# Mutating a minibinder against UPF0102 protein CO145_01405

Target, UPF0102 protein CO145_01405 from Bacteria candidate phyla: MDTKKVGNFGERIAEKYLKDKGYQILDKNYSFRIPGNPQKGEIDIVAKKSDIISFIEVKTLLEGGSPSLISPEEKVNFGKQRKLVRTAESWLMTKRIPLNSKWQIDVISVRMTQGKAKISHFENAIPY

Starting minibinder, 87 residues: DALRALFNTPRNGDPPRLAIFFDEDGEPIGAFQIFYDDDDDDSPEVRRLARELARQFFRLWRSDRAGFERRLRRARDRGFDVALYRQ

Computed backbone of the complex, before any changes:
Amino acid sequence: MDTKKVGNFGERIAEKYLKDKGYQILDKNYSFRIPGNPQKGEIDIVAKKSDIISFIEVKTLLEGGSPSLISPEEKVNFGKQRKLVRTAESWLMTKRIPLNSKWQIDVISVRMTQGKAKISHFENAIPY
Amino acid sequence: DALRALFNTPRNGDPPRLAIFFDEDGEPIGAFQIFYDDDDDDSPEVRRLARELARQFFRLWRSDRAGFERRLRRARDRGFDVALYRQ
């Protein structure tokens, strides 16, 4: 399996997971050029359930050929966390979401091995 | 029949979820059983049967497209969640 194709499919698997869990998908592959930052911020999926907007970072791990020693939540360093927060705030402002609306940043892990994919959802995994 | 055996295997979760991935030319490049960490029974027997079912879909696509569509319809009628993902 091509690792690029596996990564691309991980986001689609995560989207279906969210739908199966009752989320409404609001946006996909949102990006924002953060002022003063040469790298843009990106959010893979924006979804809503129970009046909470969740900004989803999808991490796809291919474990069949090289074992991962790092958990999915540990791969989101502080610099990336700040970028995710700024990008989420951009989405909220652009969509004119009320300032008192509840929102969080989640990580969805898609761990792929030979013939199996395991999805884990870590709600509110990134503080803001 | 792996489909019937898997459907009748005792489990605590939903019926198995299967994903079949296709390349830009419409050829299958992988088939996976999908587990939601918080819901699904991940027993060795369920995994074995689900892998065999996925292989059957993969083979049918290559050799008997009408048979693939019939098997897909039967699986969905029994409550299986079979997703087809294209580039």

Every structure and binding outcome here came from computation, with nothing measured in an experiment.

The site had two parts. A helical face of the target presented F9, I13 and Y17 among the charged K5, R12, K16, D20 and K21. Beside it lay a strand edge running from K116 to S120. The binder's second strand paired with that edge through backbone hydrogen bonds, while side chains from three binder strands met the helical face. Each variant was built on, and compared with, the best design so far, called the template.

## 1. Y36M and D81Y

The predicted effect of Y36M with D81Y was strongly negative. In the template, Y36 on the second strand lay against target Y17, D20 and I119 and hydrogen-bonded to D20, while D81 on the third strand formed a salt bridge with target K16. Methionine lacks tyrosine's hydroxyl, and tyrosine lacks aspartate's charge. Either loss could have mattered, but the variant could not be placed reliably on the target.

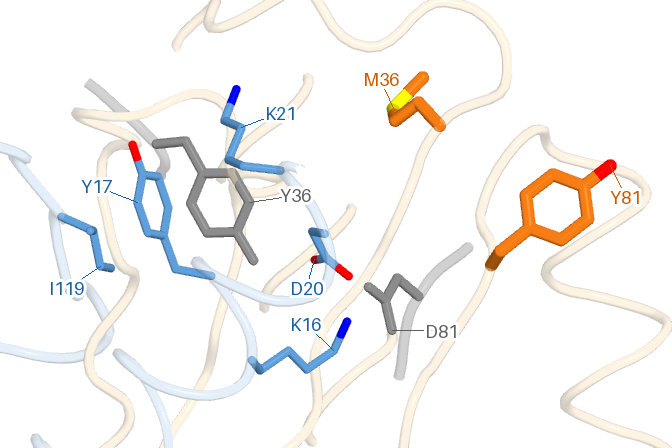
Y36M and D81Y laid onto the template's pose, with old side chains in gray, new ones in orange, and target K16, Y17, D20, K21 and I119 in blue. Here and below, any dashes link polar atoms that lie close in one sampled model; the description keeps to bonds found in a majority of the models.

## 2. Q33A

Q33A, in the second strand, had a positive predicted effect and was carried forward. Glutamine and alanine made the same backbone hydrogen bonds to target G115 and A117, and binder F35 lost its packing against target K118. No new contact explained the gain. Since this position held the target through its backbone, a small side chain may simply have been easier to accommodate.

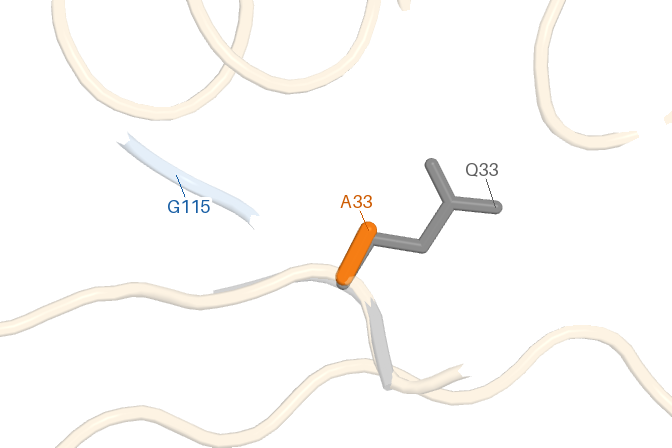
Q33A beside target G115.

## 3. D41Y and D81Y

Combining D41Y with D81Y gave a large negative predicted effect, and no dependable complex emerged. Binder D41 had sat in a loop without a lasting target contact, whereas D81 had paired with target K16, close to the like-charged D20. D81Y had now appeared in two poor variants, which cast suspicion on a bulky tyrosine there, though neither isolated it.

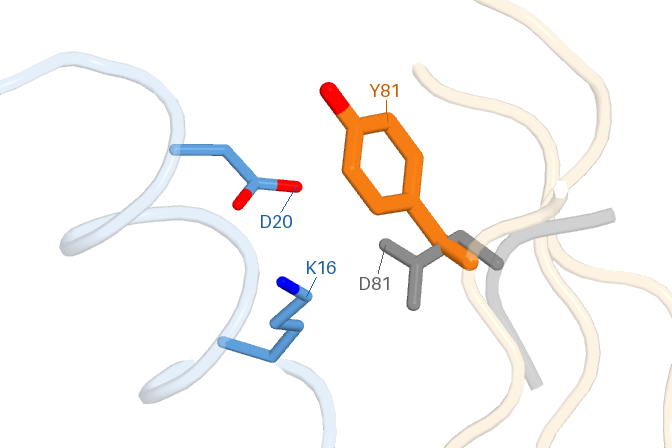
D81Y with target K16 and D20.

## 4. A31T and F32H

For the second-strand pair A31T and F32H, the predicted effect was sharply negative. Binder A31 had only grazed target G115, while F32 had rested against target M112, G115 and K116. Both mutations added polarity next to the paired backbones, and threonine also added a branch. The variant's placement was too uncertain to show which change did the harm.

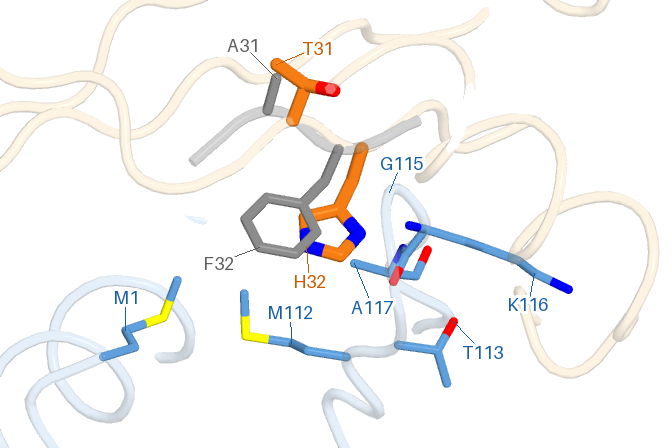
F32H and A31T laid onto the template's pose, near target M1, M112, T113, G115, K116 and A117.

## 5. A33L and I34Y

A33L with I34Y came out negative in the prediction. L33 kept the backbone hydrogen bonds to target G115 and A117. Binder I34 had packed against target I13, but Y34 contacted K16, A117 and I119 instead. Giving up a compact aliphatic contact may have cost more than the ring gained, although leucine could also have contributed.

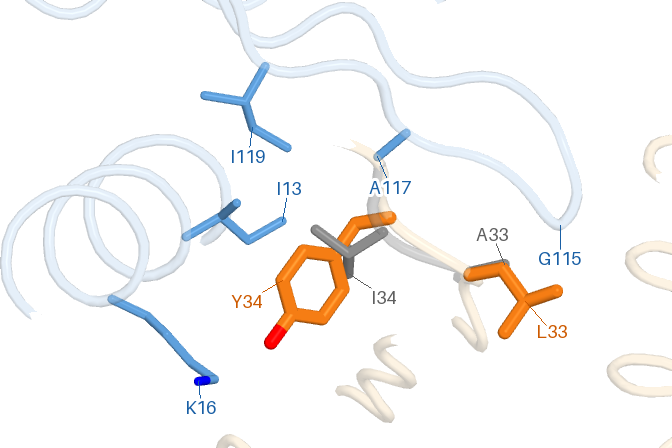
I34Y and A33L among target I13, K16, G115, A117 and I119.

## 6. E24Q and F32Q

A strongly negative predicted effect followed E24Q and F32Q. Loop residue E24 had been in only marginal contact with target K5 in this template, and glutamine removed its charge. F32Q put a flexible amide where a ring had met target M112, G115 and K116. With no trustworthy binding mode for the variant, the contacts could not explain the size of the drop.

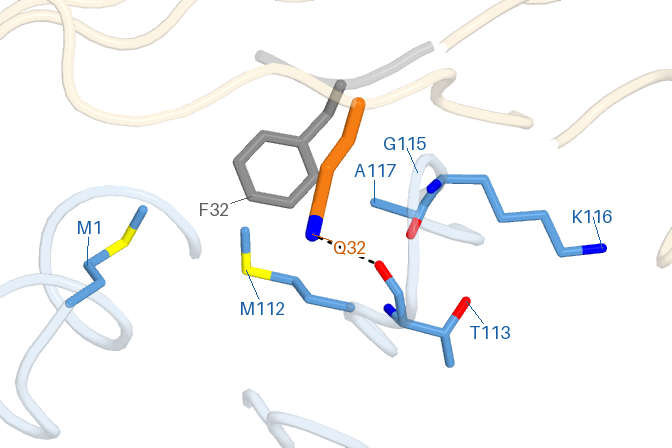
F32Q with target M1, M112, T113, G115, K116 and A117.

## 7. Y36G and D41E

Y36G and D41E together had a severely negative predicted effect, leaving the binder's position unresolved. D41E was a conservative change in a loop position with no stable partner. Y36G removed the side chain that had touched target Y17, D20, K21 and I119 and hydrogen-bonded to D20. Glycine also tends to destabilize strands, so Y36G seemed the likelier cause.

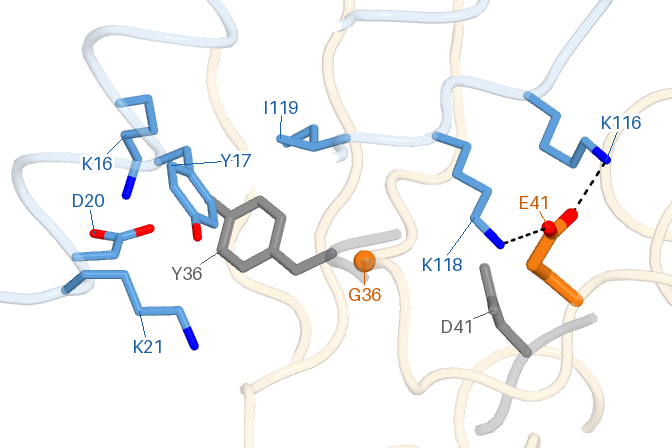
Y36G and D41E with target K16, Y17, D20, K21, K116, K118 and I119.

## 8. A33L and Y85V

When A33L was paired with Y85V, the predicted effect was negative. L33 retained the backbone bonds to target G115 and A117, and V85 on the third strand still met target R12, so the contacts offered little explanation. A second setback involving L33 was consistent with a preference for a small residue there, but the smaller surface of V85 may also have mattered.

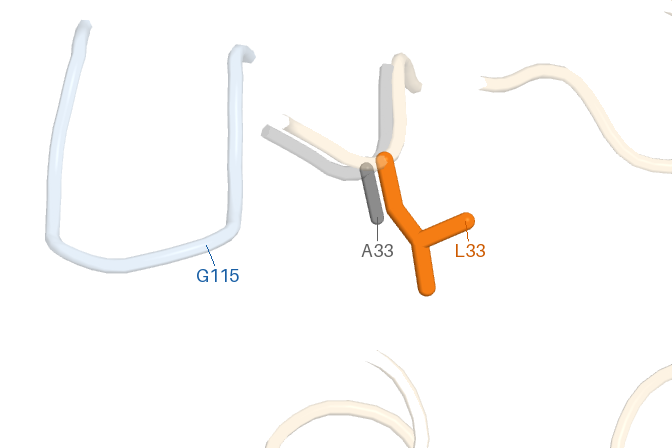
A33L next to target G115.

## 9. T9A and R47E

The predicted effect of T9A with R47E was positive, and both mutations entered the template. Position 9, in the binder's first helix, made no persistent target contact before or after. In the second helix, R47 had held a positive charge near target K116, whereas E47 packed against that lysine and formed a salt bridge with it. Turning repulsion into attraction probably drove the gain, though R47E was not tested alone.

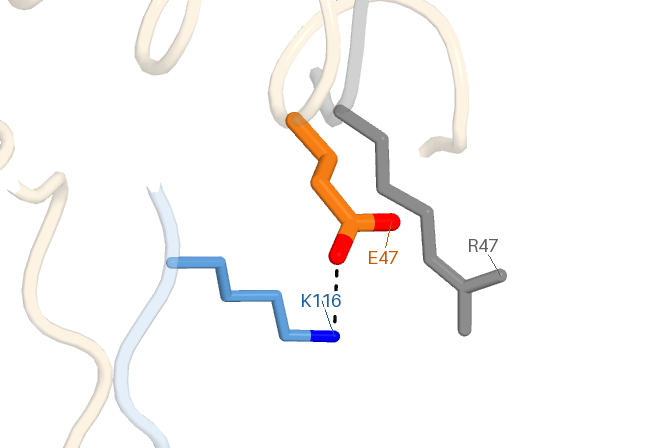
R47E and target K116, with the old binder laid onto the new pose.

## 10. I34R and F35G

I34R plus F35G proved strongly negative in the prediction and yielded no credible docking. Binder I34 had contacted target I13, and F35 had leaned on target K116 while its backbone bonded to A117 and I119. Arginine brought charge to a hydrophobic contact on an already basic face, and glycine may have loosened the strand pairing. Either could have disrupted the middle of the interface.

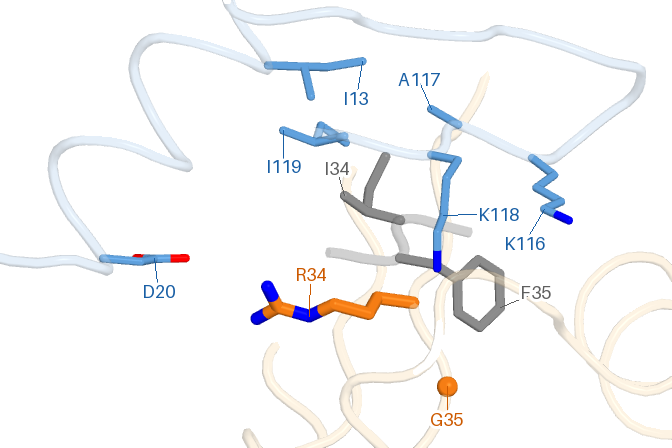
F35G and I34R laid onto the template's pose, with target I13, D20, K116, A117, K118 and I119.

## 11. F32S and D81H

F32S with D81H was essentially neutral in its predicted effect, so the template was retained. S32 kept contact with target G115 and K116 but gave up M1, F9 and M112. H81 lost the salt bridge to target K16, but also removed an acid from beside target D20.

Elsewhere, binder D42 gained a salt bridge to target K118 and binder Y85 reached target F9 and I13, while binder F21 and I34 lost target R12 and I13, respectively. These shifts may have balanced out. Neither F32 nor D81 was indispensable, at least in this combination.

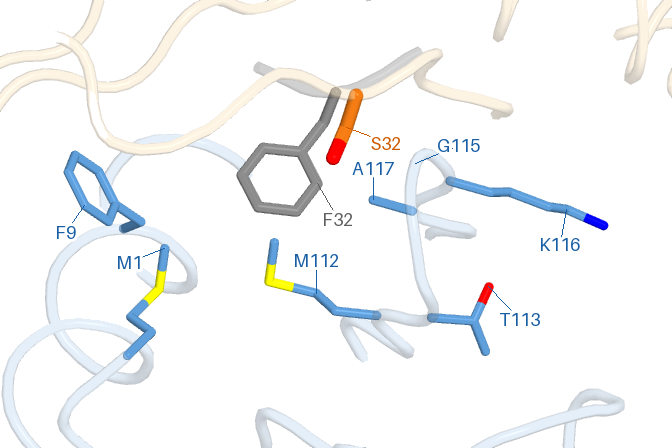
F32S among target M1, F9, M112, T113, G115, K116 and A117.

## 12. D39E and Y85F

D39E and Y85F produced a positive predicted effect, and this variant became the template. Loop residue D39 had lacked a steady partner, but E39, longer by one methylene, formed a salt bridge with target K21. F85 kept the contact with target R12 and added K16. Binder I34 and A83 also gained packing on K16, and binder D42 paired with target K118. Longer acidic reach and better nonpolar cover of the lysine's hydrocarbon stem were both plausible contributors.

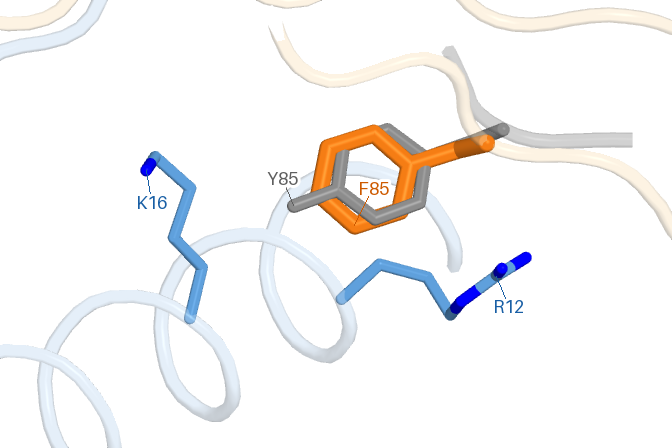
Y85F with target R12 and K16.

## 13. P10L

On its own, P10L had a negative predicted effect. Neither residue at this loop position held a steady contact with the target, yet binder R51 lost its hydrogen bond to the backbone of target Q114. Proline restricts backbone motion, so it may have supported the interface indirectly by shaping the binder.

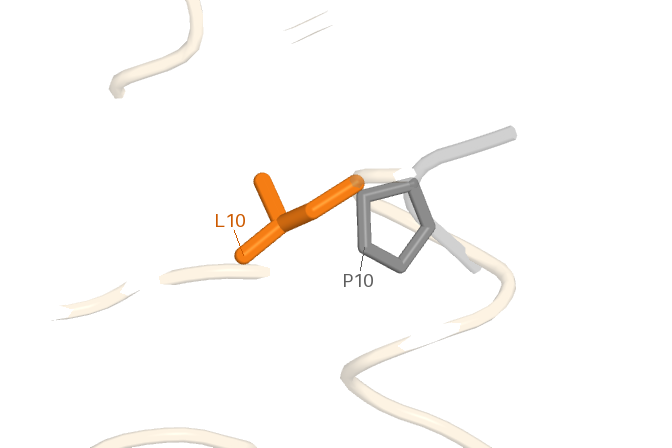
P10L, with no target residue close enough to be drawn.

## 14. A33Q and Y36D

The prediction for A33Q with Y36D was strongly negative. Q33 kept the backbone bonds to target G115 and A117 but reversed an earlier favorable mutation. D36 still touched target Y17 and gained a salt bridge to K21, while losing the tyrosine's contacts with D20 and I119.

The salt bridges from binder R17 to target D20 and from binder D37 to target K118 also disappeared. New packing of binder I34 and F35 on the target strand did not compensate. A short acid was probably ill suited to a position so near target D20.

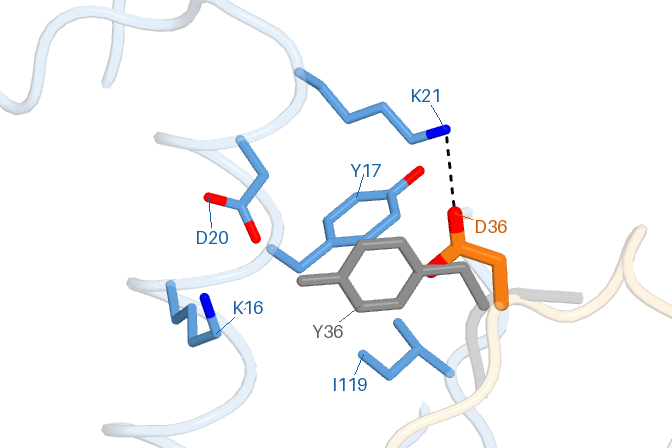
Y36D with target K16, Y17, D20, K21 and I119.

## 15. F21Q and F35P

F21Q and F35P carried a large negative predicted effect, with no convincing bound arrangement. F21, on the binder's first strand, had covered target F9, R12 and I13, a largely nonpolar surface less suited to glutamine. F35 had made backbone bonds to target A117 and I119, and proline lacks the amide hydrogen used in regular strand pairing. Each mutation offered a plausible cause.

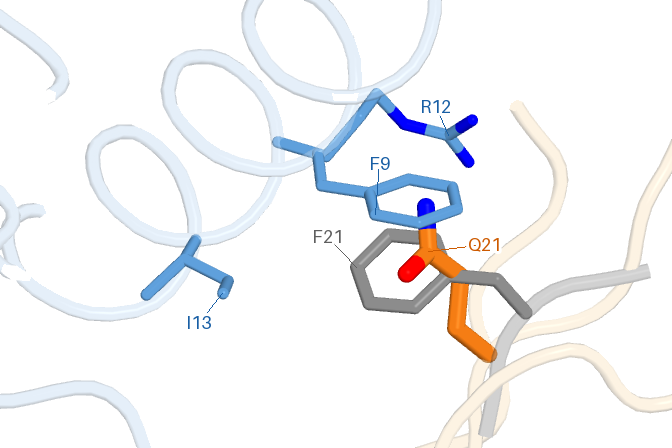
F21Q laid onto the template's pose, beside target F9, R12 and I13.

## 16. A31V and R51S

A31V with R51S left the prediction about unchanged and was not kept. Like alanine, V31 only brushed target G115. R51, in the second helix, had hydrogen-bonded to the backbone of target Q114 and packed against G115 and K116, whereas S51 only skimmed Q114 and G115. Binder E47 gained a hydrogen bond to target T113, while binder D37 and E39 lost their salt bridges. The contacts did not fully explain why these losses were tolerated.

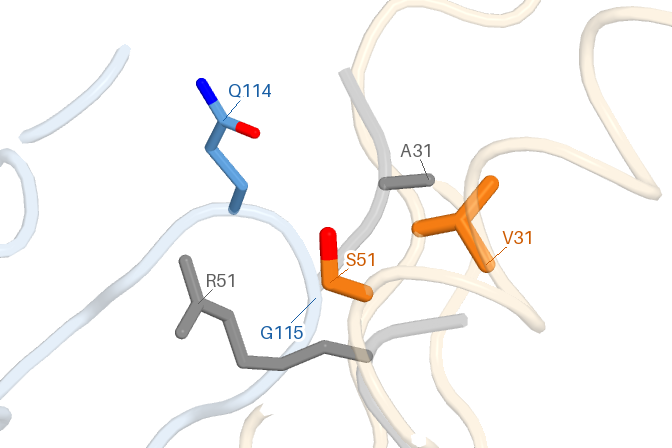
R51S and A31V near target Q114 and G115, with the old binder laid onto the new pose.

## 17. I29V and Y36G

With I29V and Y36G, the predicted effect was heavily negative. The shorter V29, on the second strand, kept target F9 but lost K5. G36 made a backbone hydrogen bond to target K118 in place of the tyrosine's contacts with Y17, D20 and I119. Binder D37 and E39 lost their salt bridges, despite new contacts elsewhere from binder I34, D37 and R51. Every variant replacing Y36 had fared very poorly, suggesting an anchoring role, although each included a second mutation.

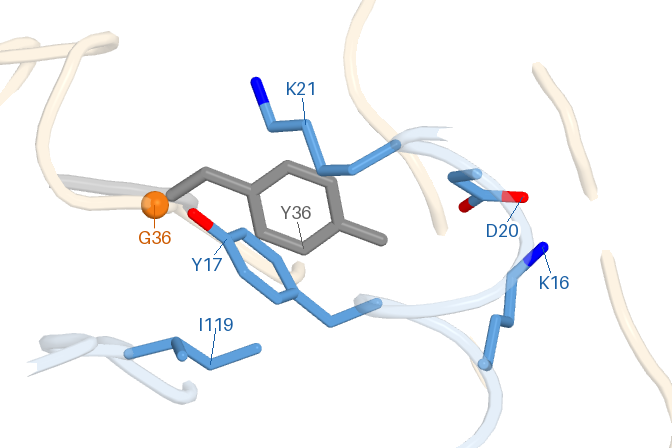
Y36G with target K16, Y17, D20, K21 and I119.

## 18. G30A

The single mutation G30A was negative in its predicted effect. G30, in the second strand, had scarcely reached target F9, and alanine packed against it. The added contact was therefore no guide to the outcome. The methyl group may have crowded a close approach, or the strand may have needed a backbone conformation that favors glycine.

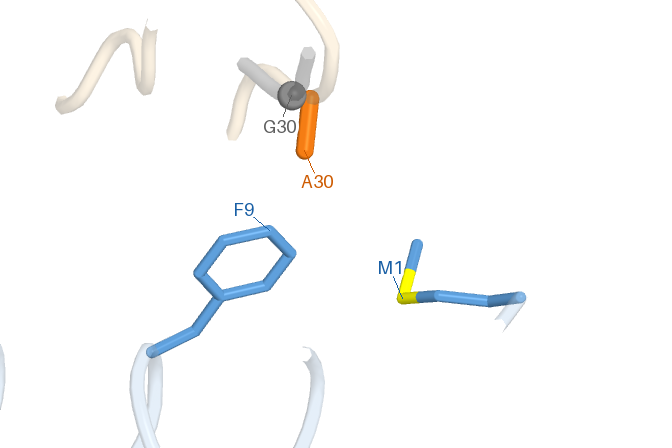
G30A with target M1 and F9.

## The final design

The best design was variant 12, carrying T9A, Q33A, D39E, R47E and Y85F. Relative to the starting minibinder, their combined predicted effect was strongly positive, and the interface was modelled with confidence.

Final sequence: DALRALFNAPRNGDPPRLAIFFDEDGEPIGAFAIFYDDEDDDSPEVERLARELARQFFRLWRSDRAGFERRLRRARDRGFDVALFRQ

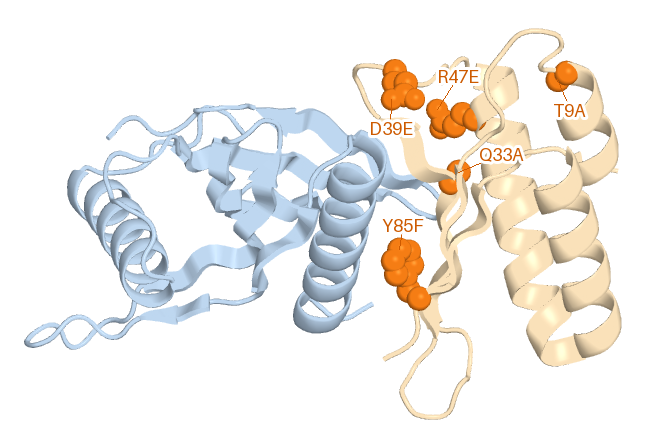
The whole final complex, with the target in pale blue, the binder in pale orange, and side chains that differ from the start as orange spheres.

## What this target wants from a binder

The predictions favored a binder strand paired with target G115, A117 and I119 through the backbones of binder positions 33, 35 and 37, with a small alanine at 33. Around it they favored hydrophobic side chains: binder F21, I29 and I34 over target F9 and I13, F35 against target K116, and F85 against target R12 and K16. Tyrosine at 36 appeared especially valuable, combining packing on target Y17 and I119 with a hydrogen bond to D20.

At the rim, the favored designs met target lysines with acids: binder D38 and E39 at K21, D37 and D42 at K118, and E47 at K116. Binder positions 31, 32, 51 and 81 tolerated change in particular combinations.

The predictions argued against replacing Y36, introducing glycine or proline at 35, putting tyrosine or arginine at 34, or leaving a positive charge beside target K116, though these lessons came from paired mutations. Single mutations favored keeping binder G30 and P10, even though neither made much contact with the target.